# Nanobody mutations at a strand edge of a DUF4249 protein

The binder covers a patch of β-strands and adjoining loops on a DUF4249 family protein from Bacteroidota, where tyrosines and isoleucines lie among acidic side chains. It is a 113-residue nanobody, numbered sequentially rather than by an antibody scheme. All structures and outcomes here are computed, with each design assessed at its predicted interface, and none is measured.

Target: MSRTSLILSILLLLLFSCEEGYLTNCSQCYTSEDYAVRLKISIRNPERISENPVVTLYEGPVSDGIVIERYSIIDPNATIYYDAILYKDYSATLEVRYDGKNYVTTAGACPKVRYDETTCEEPCWYVYDNILDLRLRYD

Starting nanobody: QVQLQESGGGLVQPGGSLRLSCAASGTDIRNNEVGWYRQAPGKERELVASIISPRSIVYAESVEGRFTISRDNVKNTLYLQMNSLKPEDTAMYYCRDETSESWGQGTQVTVSS

Folding the sequences together gives this model.
């Protein structure tokens, strides 16, 4: 029984729980192992809605209730970067009040990295599944 | 007493770079919400970038990908690296410590050919 075969099987199993197909963007691919692992939380709080939107960042799914951080009084078109941990599940919610009703939108991410040897001019590290796109949906 | 002293502004051509510094005294910025704001003539002061918690940074959409905020806790200094500068970036740039509610006096950045 080969240790190489066992290691390959373990690596494959680790990838299945969070695996998603993402195309490498060569302008955002790191040529050194000193790459940053950050969640990119995009907030769209339309100008025509109430003040004081709240973004809540969770470890795991929202239903587990494990809050990492709350952000309030955010520019409606701002981007928040959070220093994250690879292969860990995150969720975020954007909560606003509009026309007497509460609206909540949710996004999830599980930051991953791969070493891409073929897509770009040089081999590079690409961080993906790290975008939490929070857009308010009315109605 | 809290003092925030900006430096590094100047005149630069479009596409150029500048690095702004904000030396802080009377406060330890290590755990404070600290950031950069700017005000162009005839406009309201607006957020550029802020370190809003130990692990969270905010950028305005207009500067994302071009500007980088950082701090040096040993020097108690906040930085703004400004790349790919555009004429629209012309403004007085202010350092702000939200915890002490303090402003610096500002440093002028002018992007012109």
């Amino acid at each position: 029984m080969s240790r190489t075969s066992l290691i390959l099987s373990i690596l494959l199993l680790l990838l299945f729980s969070c695996e998603e197909g993402y195309l490498t963007n060569c302008s955002q691919c790191y040529t050194s192992e000193d790459y940053a692992v950050r969640l990119k939380i995009s907030i769209r709080n339309p100008e025509r809605i109430s003040e004081n939107p709240v973004v809540t960042l969770y470890e795991g799914p929202v239903s587990d209730g494990i809050v990492i951080e709350r952000y309030s009084i955010i520019d409606p078109n701002a981007t928040i970067y959070y220093d994250a941990i690879l292969y860990k599940d995150y969720s975020a919610t954007l909560e606003v009040r509009y026309d007497g009703k509460n609206y909540v939108t949710t996004a999830g991410a599980c930051p991953k990295v791969r070493y891409d040897e073929t897509t770009c001019e040089e081999p590079c590290w690409y961080v993906y599944d790290n975008i939490l796109d929070l857009r308010l949906r009315y109605d | 007493q809290v003092q925030l002293q900006e430096s590094g502004g100047g005149l630069v051509q479009p596409g150029g770079s500048l690095r702004l510094s904000c030396a802080a005294s009377g406060t330890d910025i290590r755990n404070n919400e600290v950031g950069w704001y700017r005000q162009a003539p005839g406009k309201e002061r607006e957020l550029v970038a802020s370190i809003i918690s130990p692990r969270s940074i905010v950028y305005a959409e207009s500067v994302e990908g071009r500007f980088t905020i950082s701090r040096d806790n040993v020097k108690n200094t906040l930085y703004l690296q400004m790349n790919s500068l555009k004429p629209e970036d012309t403004a007085m740039y202010y350092c702000r410590d939200e915890t002490s509610e303090s402003w610096g006096q500002g440093t002028q950045v002018t992007v012109s050919s």

The nanobody's CDR2 loop initially runs alongside the target, with binder residues 55, 57 and 59 forming backbone hydrogen bonds to target Asp83, Tyr81 and Thr79, respectively. Each candidate is compared with the baseline, the best design up to that point.

## CDR2 beside target Glu69 and Asp83

The first candidate changes binder Arg55 to His, Ser56 to Gly and Tyr59 to Ile, and comes out far behind in the prediction. The backbone pairing survives, and binder Leu47 gains contact with target Asp75. However, His55 loses arginine's packing and additional hydrogen bonding at target Asp83, while Gly56 gives up serine's hydrogen bonds to target Glu69 and Tyr71. No single mutation can be blamed.

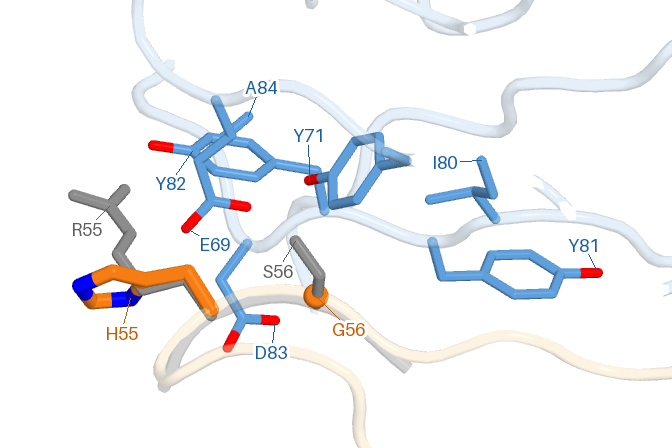
Arg55 to His and Ser56 to Gly near target Glu69, Tyr71 and Asp83, with old side chains gray, new ones orange and target residues blue. Only one of the repeated predictions is pictured each time, with dashes for its possible hydrogen bonds; the text follows the consensus of the predictions, so the two can differ.

Changing Ser53 to Asn leaves the design behind the baseline. Serine hydrogen-bonds to target Glu69, whereas asparagine only grazes it, and binder Ser56 loses its bond to Glu69 too. The longer amide probably cannot reproduce the small hydroxyl's geometry.

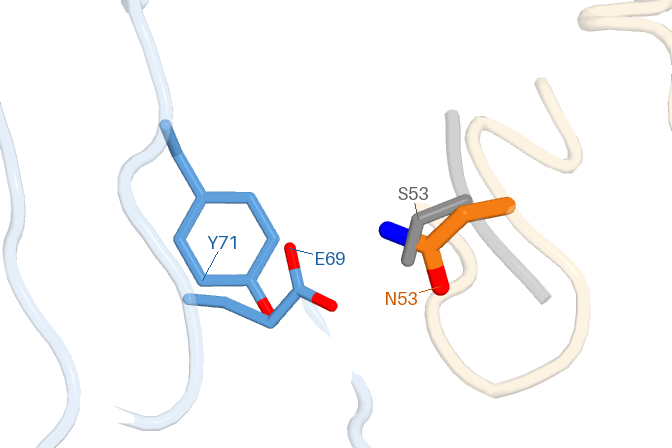
Ser53 to Asn beside target Glu69 and Tyr71.

With Arg55 to Asn, the prediction comes out ahead, and this candidate becomes the baseline. Asparagine keeps the packing on target Tyr82 and the backbone pairing with Asp83, but sheds arginine's other interactions with Asp83. The contacts do not explain the gain.

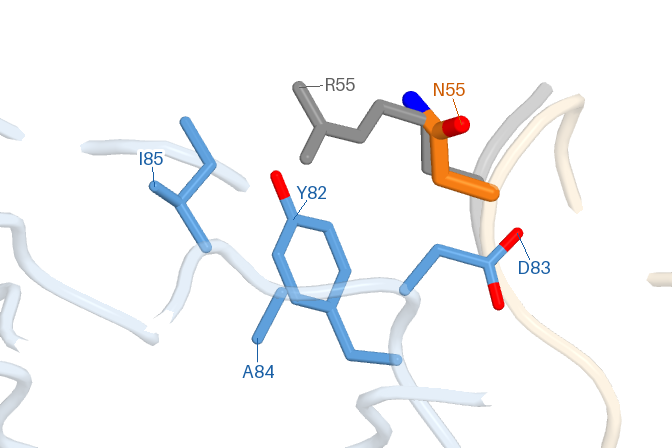
Arg55 to Asn near target Tyr82 and Asp83.

## The paired strand and its flank

Ser53 to Asn, Ile57 to Leu and Tyr59 to Gln together fall far behind. The nanobody docks differently, with positions 57 and 59 pairing with target Thr106 and Val104 instead of Tyr81 and Thr79. Backbone hydrogen bonds can form along other strands, so side chains presumably help select the site.

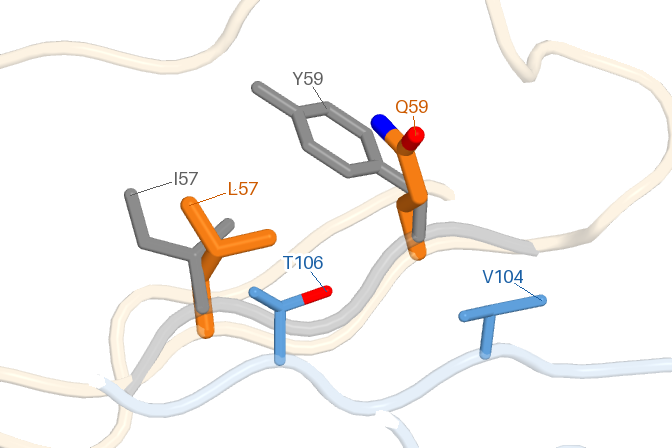
Ile57 to Leu and Tyr59 to Gln near target Val104 and Thr106, with the old binder laid onto the new pose.

Ile57 to Thr comes out ahead and joins Asn55 in the baseline. Both residues pair with target Tyr81 through the backbone, leaving no contact change to account for the result. Threonine retains the β-branching that suits a strand while being more polar, which may help here.

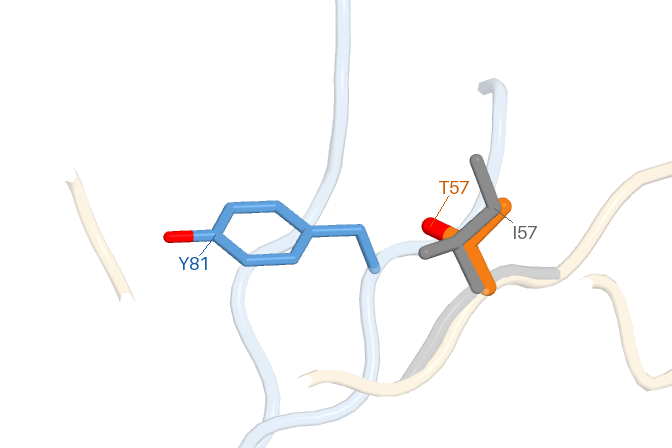
Ile57 to Thr beside target Tyr81.

The prediction puts Ile52 to Thr behind. Isoleucine packs against target Tyr71, and threonine trades that contact for a hydrogen bond to target Glu69. Nonpolar contact with the ring appears to be worth more at this position.

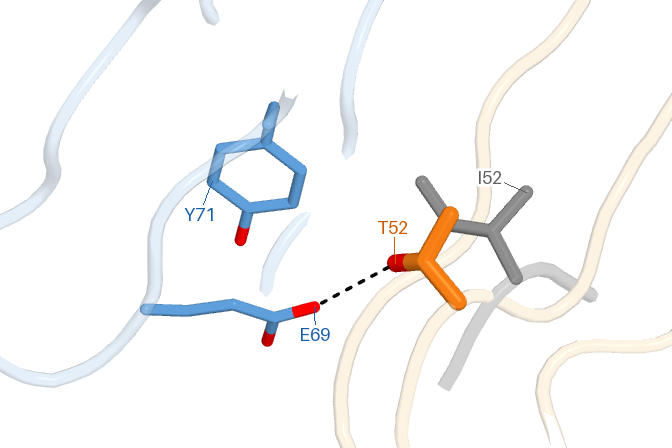
Ile52 to Thr near target Glu69 and Tyr71.

Combining Ile52 to Leu, Asn55 to Arg and Ser56 to Ala moves the design ahead, and all three carry forward. Leu52 extends its packing from target Tyr71 to Ile73 and Ile80, and Arg55 recovers its interactions with target Asp83. Ala56 still rests on Tyr71, without serine's hydrogen bonds. In the binder framework, Leu47 now packs on target Asp75 and Glu61 pairs with the backbone of target Asn77. Broader hydrophobic packing is a plausible cause, but no mutation is isolated, and arginine alone previously trailed asparagine.

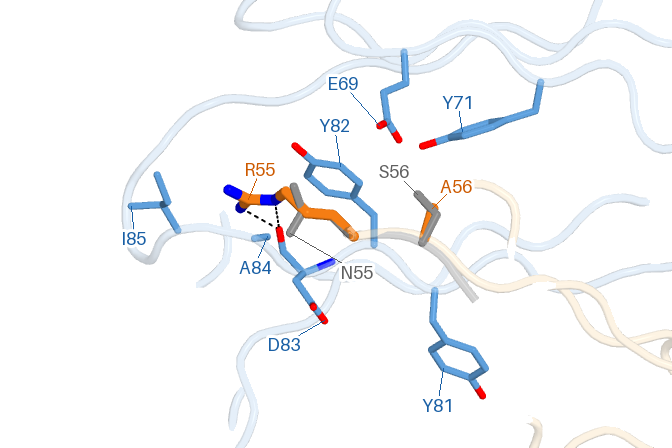
Asn55 to Arg and Ser56 to Ala near target Tyr71, Tyr82 and Asp83.

A candidate with Thr57 to Met, Val58 to Tyr and Tyr59 to Leu comes out behind. Met57 adds packing on target Tyr81, and Leu59 keeps tyrosine's contacts. Tyr58 leaves target Ile80 to touch Ile73 and Ala78 and hydrogen-bond to Asp75. Binder Leu47 loses Asp75, and binder Glu61 exchanges its backbone pairing with Asn77 for a different hydrogen bond. The new contacts may not repay those displaced.

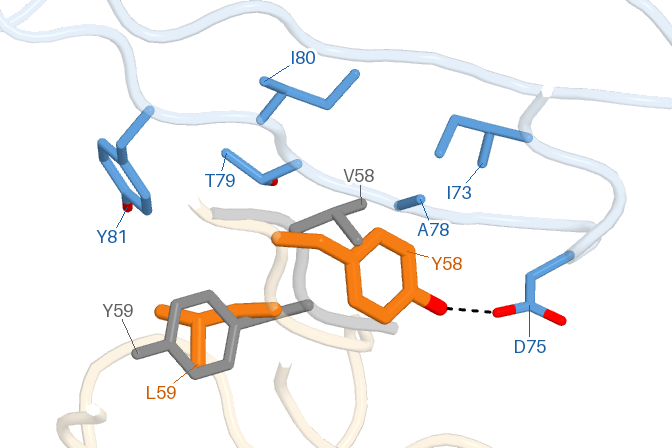
Val58 to Tyr and Tyr59 to Leu near target Asp75, Ile80 and Tyr81.

Tyr59 to Pro lands far behind in the prediction. Proline still packs on target Tyr81, but it has no backbone NH to donate, and the pairing with target Thr79 disappears. Binder Leu47 and Glu61 also release target Asp75 and Asn77, suggesting that this end of the interface depends on the strand pairing.

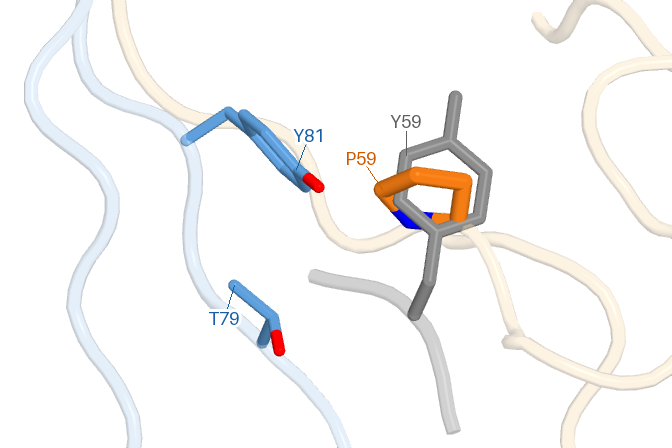
Tyr59 to Pro beside target Thr79 and Tyr81.

Together, Leu52 to Ile, Pro54 to Tyr and Tyr59 to Met come out behind. Ile52 no longer reaches target Ile73, and Tyr54 finds no stable partner where proline brushed target Asp83. Met59 preserves tyrosine's contacts, although binder Glu64 stops packing on target Thr79. Reduced packing may contribute, but the mutations cannot be separated.

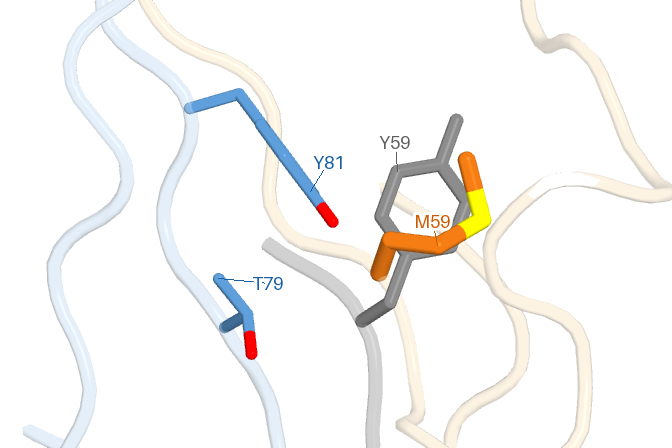
Tyr59 to Met beside target Thr79 and Tyr81.

## Side chains around target Tyr71 and Ile80

Mutating Glu33 to Ala, Arg55 to Phe and Ala56 to Phe sets the design far behind. Position 33 has no steady target contact either way. Phe55 keeps the packing and backbone pairing but loses arginine's additional hydrogen bond to target Asp83. Phe56 spreads from target Tyr71 onto Glu69, Ile80 and Tyr82. Binder Leu52 gains a backbone hydrogen bond to Tyr71 but loses Ile80, and binder Glu64 stops packing on target Tyr81. The ring at position 56 may crowd out existing contacts.

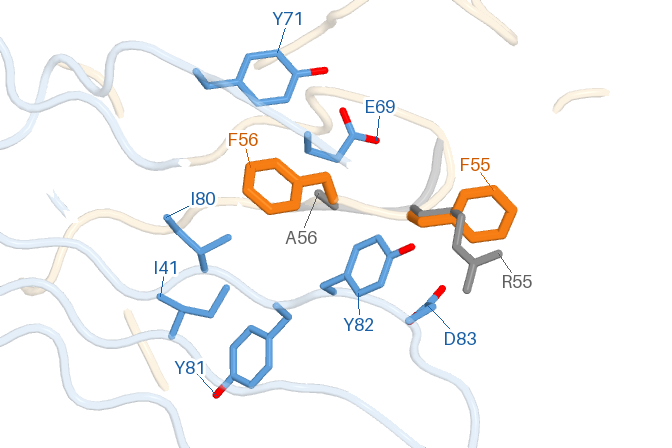
Ala56 to Phe and Arg55 to Phe near target Tyr71, Ile80 and Tyr82.

For Ser53 to Arg, Ala56 to Gln and Thr57 to Val, the prediction comes out far behind. The nanobody adopts another pose, abandoning these positions' contacts with target Glu69, Tyr71 and Tyr81. Arg53 forms a salt bridge with target Asp133 but lies near the like-charged Arg135, Gln56 hydrogen-bonds to target Thr105, and Val57 pairs with target Thr106. The longer side chains may not fit the original site.

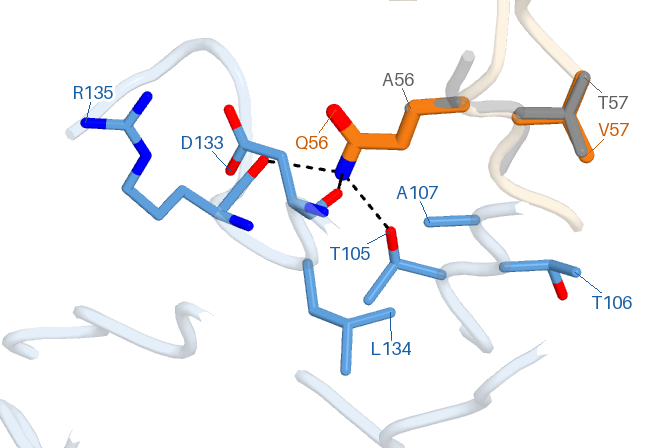
Ala56 to Gln and Thr57 to Val near target Thr105, Thr106 and Asp133, with the old binder laid onto the new pose.

Ala56 to Gly alone drops far behind, and no reliable binding pose emerges. The mutation removes the methyl group that rests on target Tyr71 and makes the backbone more flexible. Either effect could matter, and both fit the earlier candidate containing Gly56.

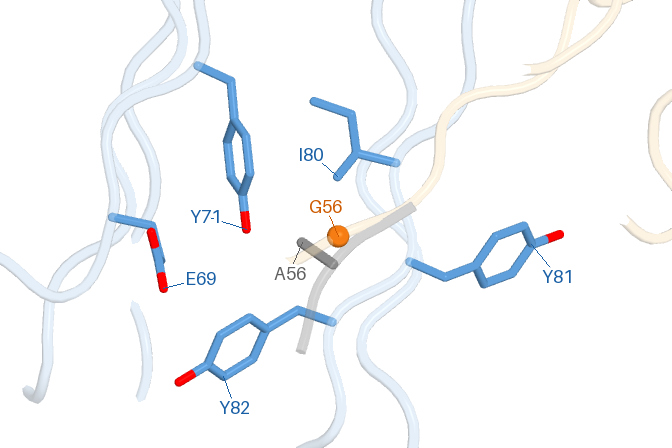
Ala56 to Gly near target Tyr71 and Ile80.

The candidate with Leu52 to Trp comes out far behind the baseline. Leucine fits against target Tyr71, Ile73 and Ile80, whereas tryptophan holds no consistent contact and the pose shifts. The indole is probably too bulky for this patch.

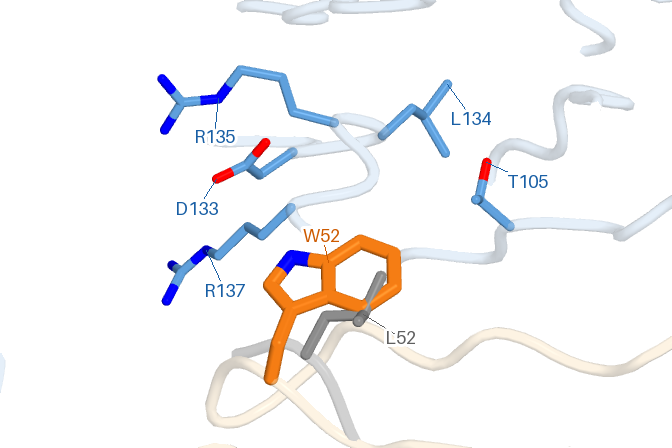
Leu52 to Trp near target Asp133, Leu134 and Arg135, with the old binder laid onto the new pose.

Val58 to Glu places the design far behind in the prediction. Valine packs on target Ile80, but with glutamate the complex has no dependable pose, so its contacts are uncertain. A carboxylate likely suits neither this hydrophobic surface nor the nearby target Asp75.

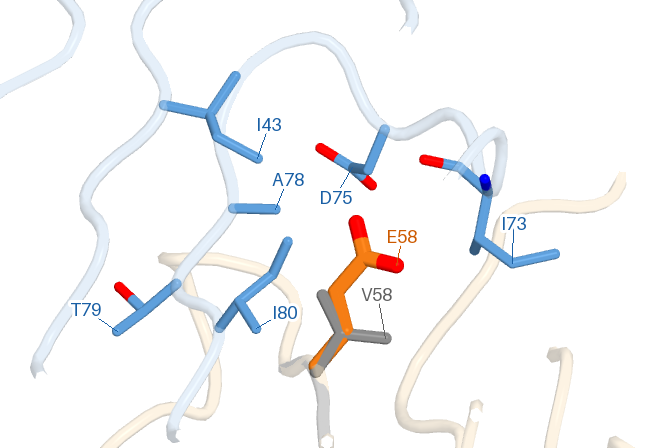
Val58 to Glu near target Ile73, Asp75 and Ile80, with the variant laid onto the earlier design's pose.

## The CDR1 loop

Asp28 to Ser, Arg30 to Lys and Asn32 to His come out about level with the baseline, which is retained. None of these binder positions steadily touches the target before or after, consistent with the neutral result.

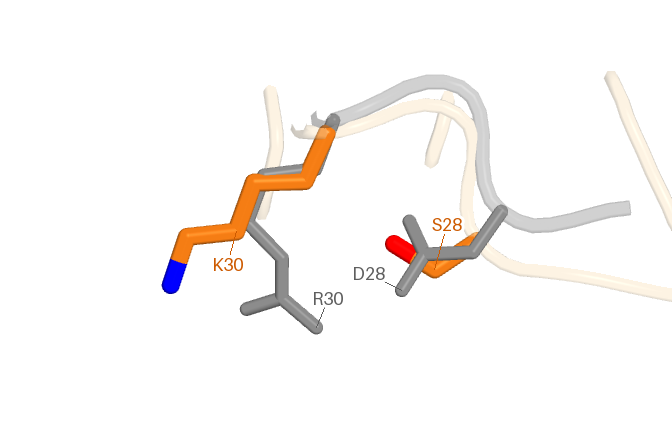
Asp28 to Ser and Arg30 to Lys, with no target residue close enough to be drawn.

## The resulting interface

The best design carries Ile52 to Leu, Ser56 to Ala and Ile57 to Thr, with position 55 back at arginine. It comes out far ahead of the starting nanobody, and its interface is predicted with confidence.

Final nanobody: QVQLQESGGGLVQPGGSLRLSCAASGTDIRNNEVGWYRQAPGKERELVASILSPRATVYAESVEGRFTISRDNVKNTLYLQMNSLKPEDTAMYYCRDETSESWGQGTQVTVSS

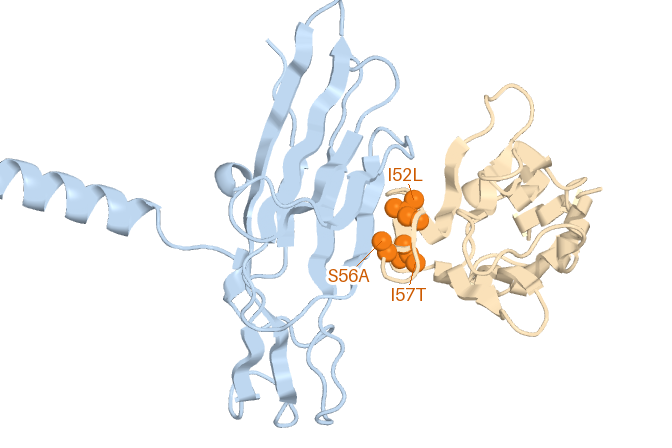
The final complex, with the target pale blue, the binder pale orange and side chains that differ from the start as orange spheres.

The predictions favor a CDR2 strand whose positions 55, 57 and 59 pair with target Asp83, Tyr81 and Thr79. Arginine and asparagine are both workable at 55, threonine is preferred to isoleucine at 57, and Tyr59 packs on Tyr81. Framework Leu47, Glu61 and Glu64 extend the interface over target Asp75, Asn77 and Tyr81.

Against target Tyr71, Ile73 and Ile80, the predictions favor modest nonpolar side chains: leucine at binder position 52, alanine at 56 and valine at 58. Serine at 53 supplies a small hydroxyl for target Glu69. They disfavor threonine or tryptophan at 52, asparagine at 53, glycine at 56, glutamate at 58 and proline at 59. Large residues at 56 also look unfavorable, although they appear only alongside other mutations.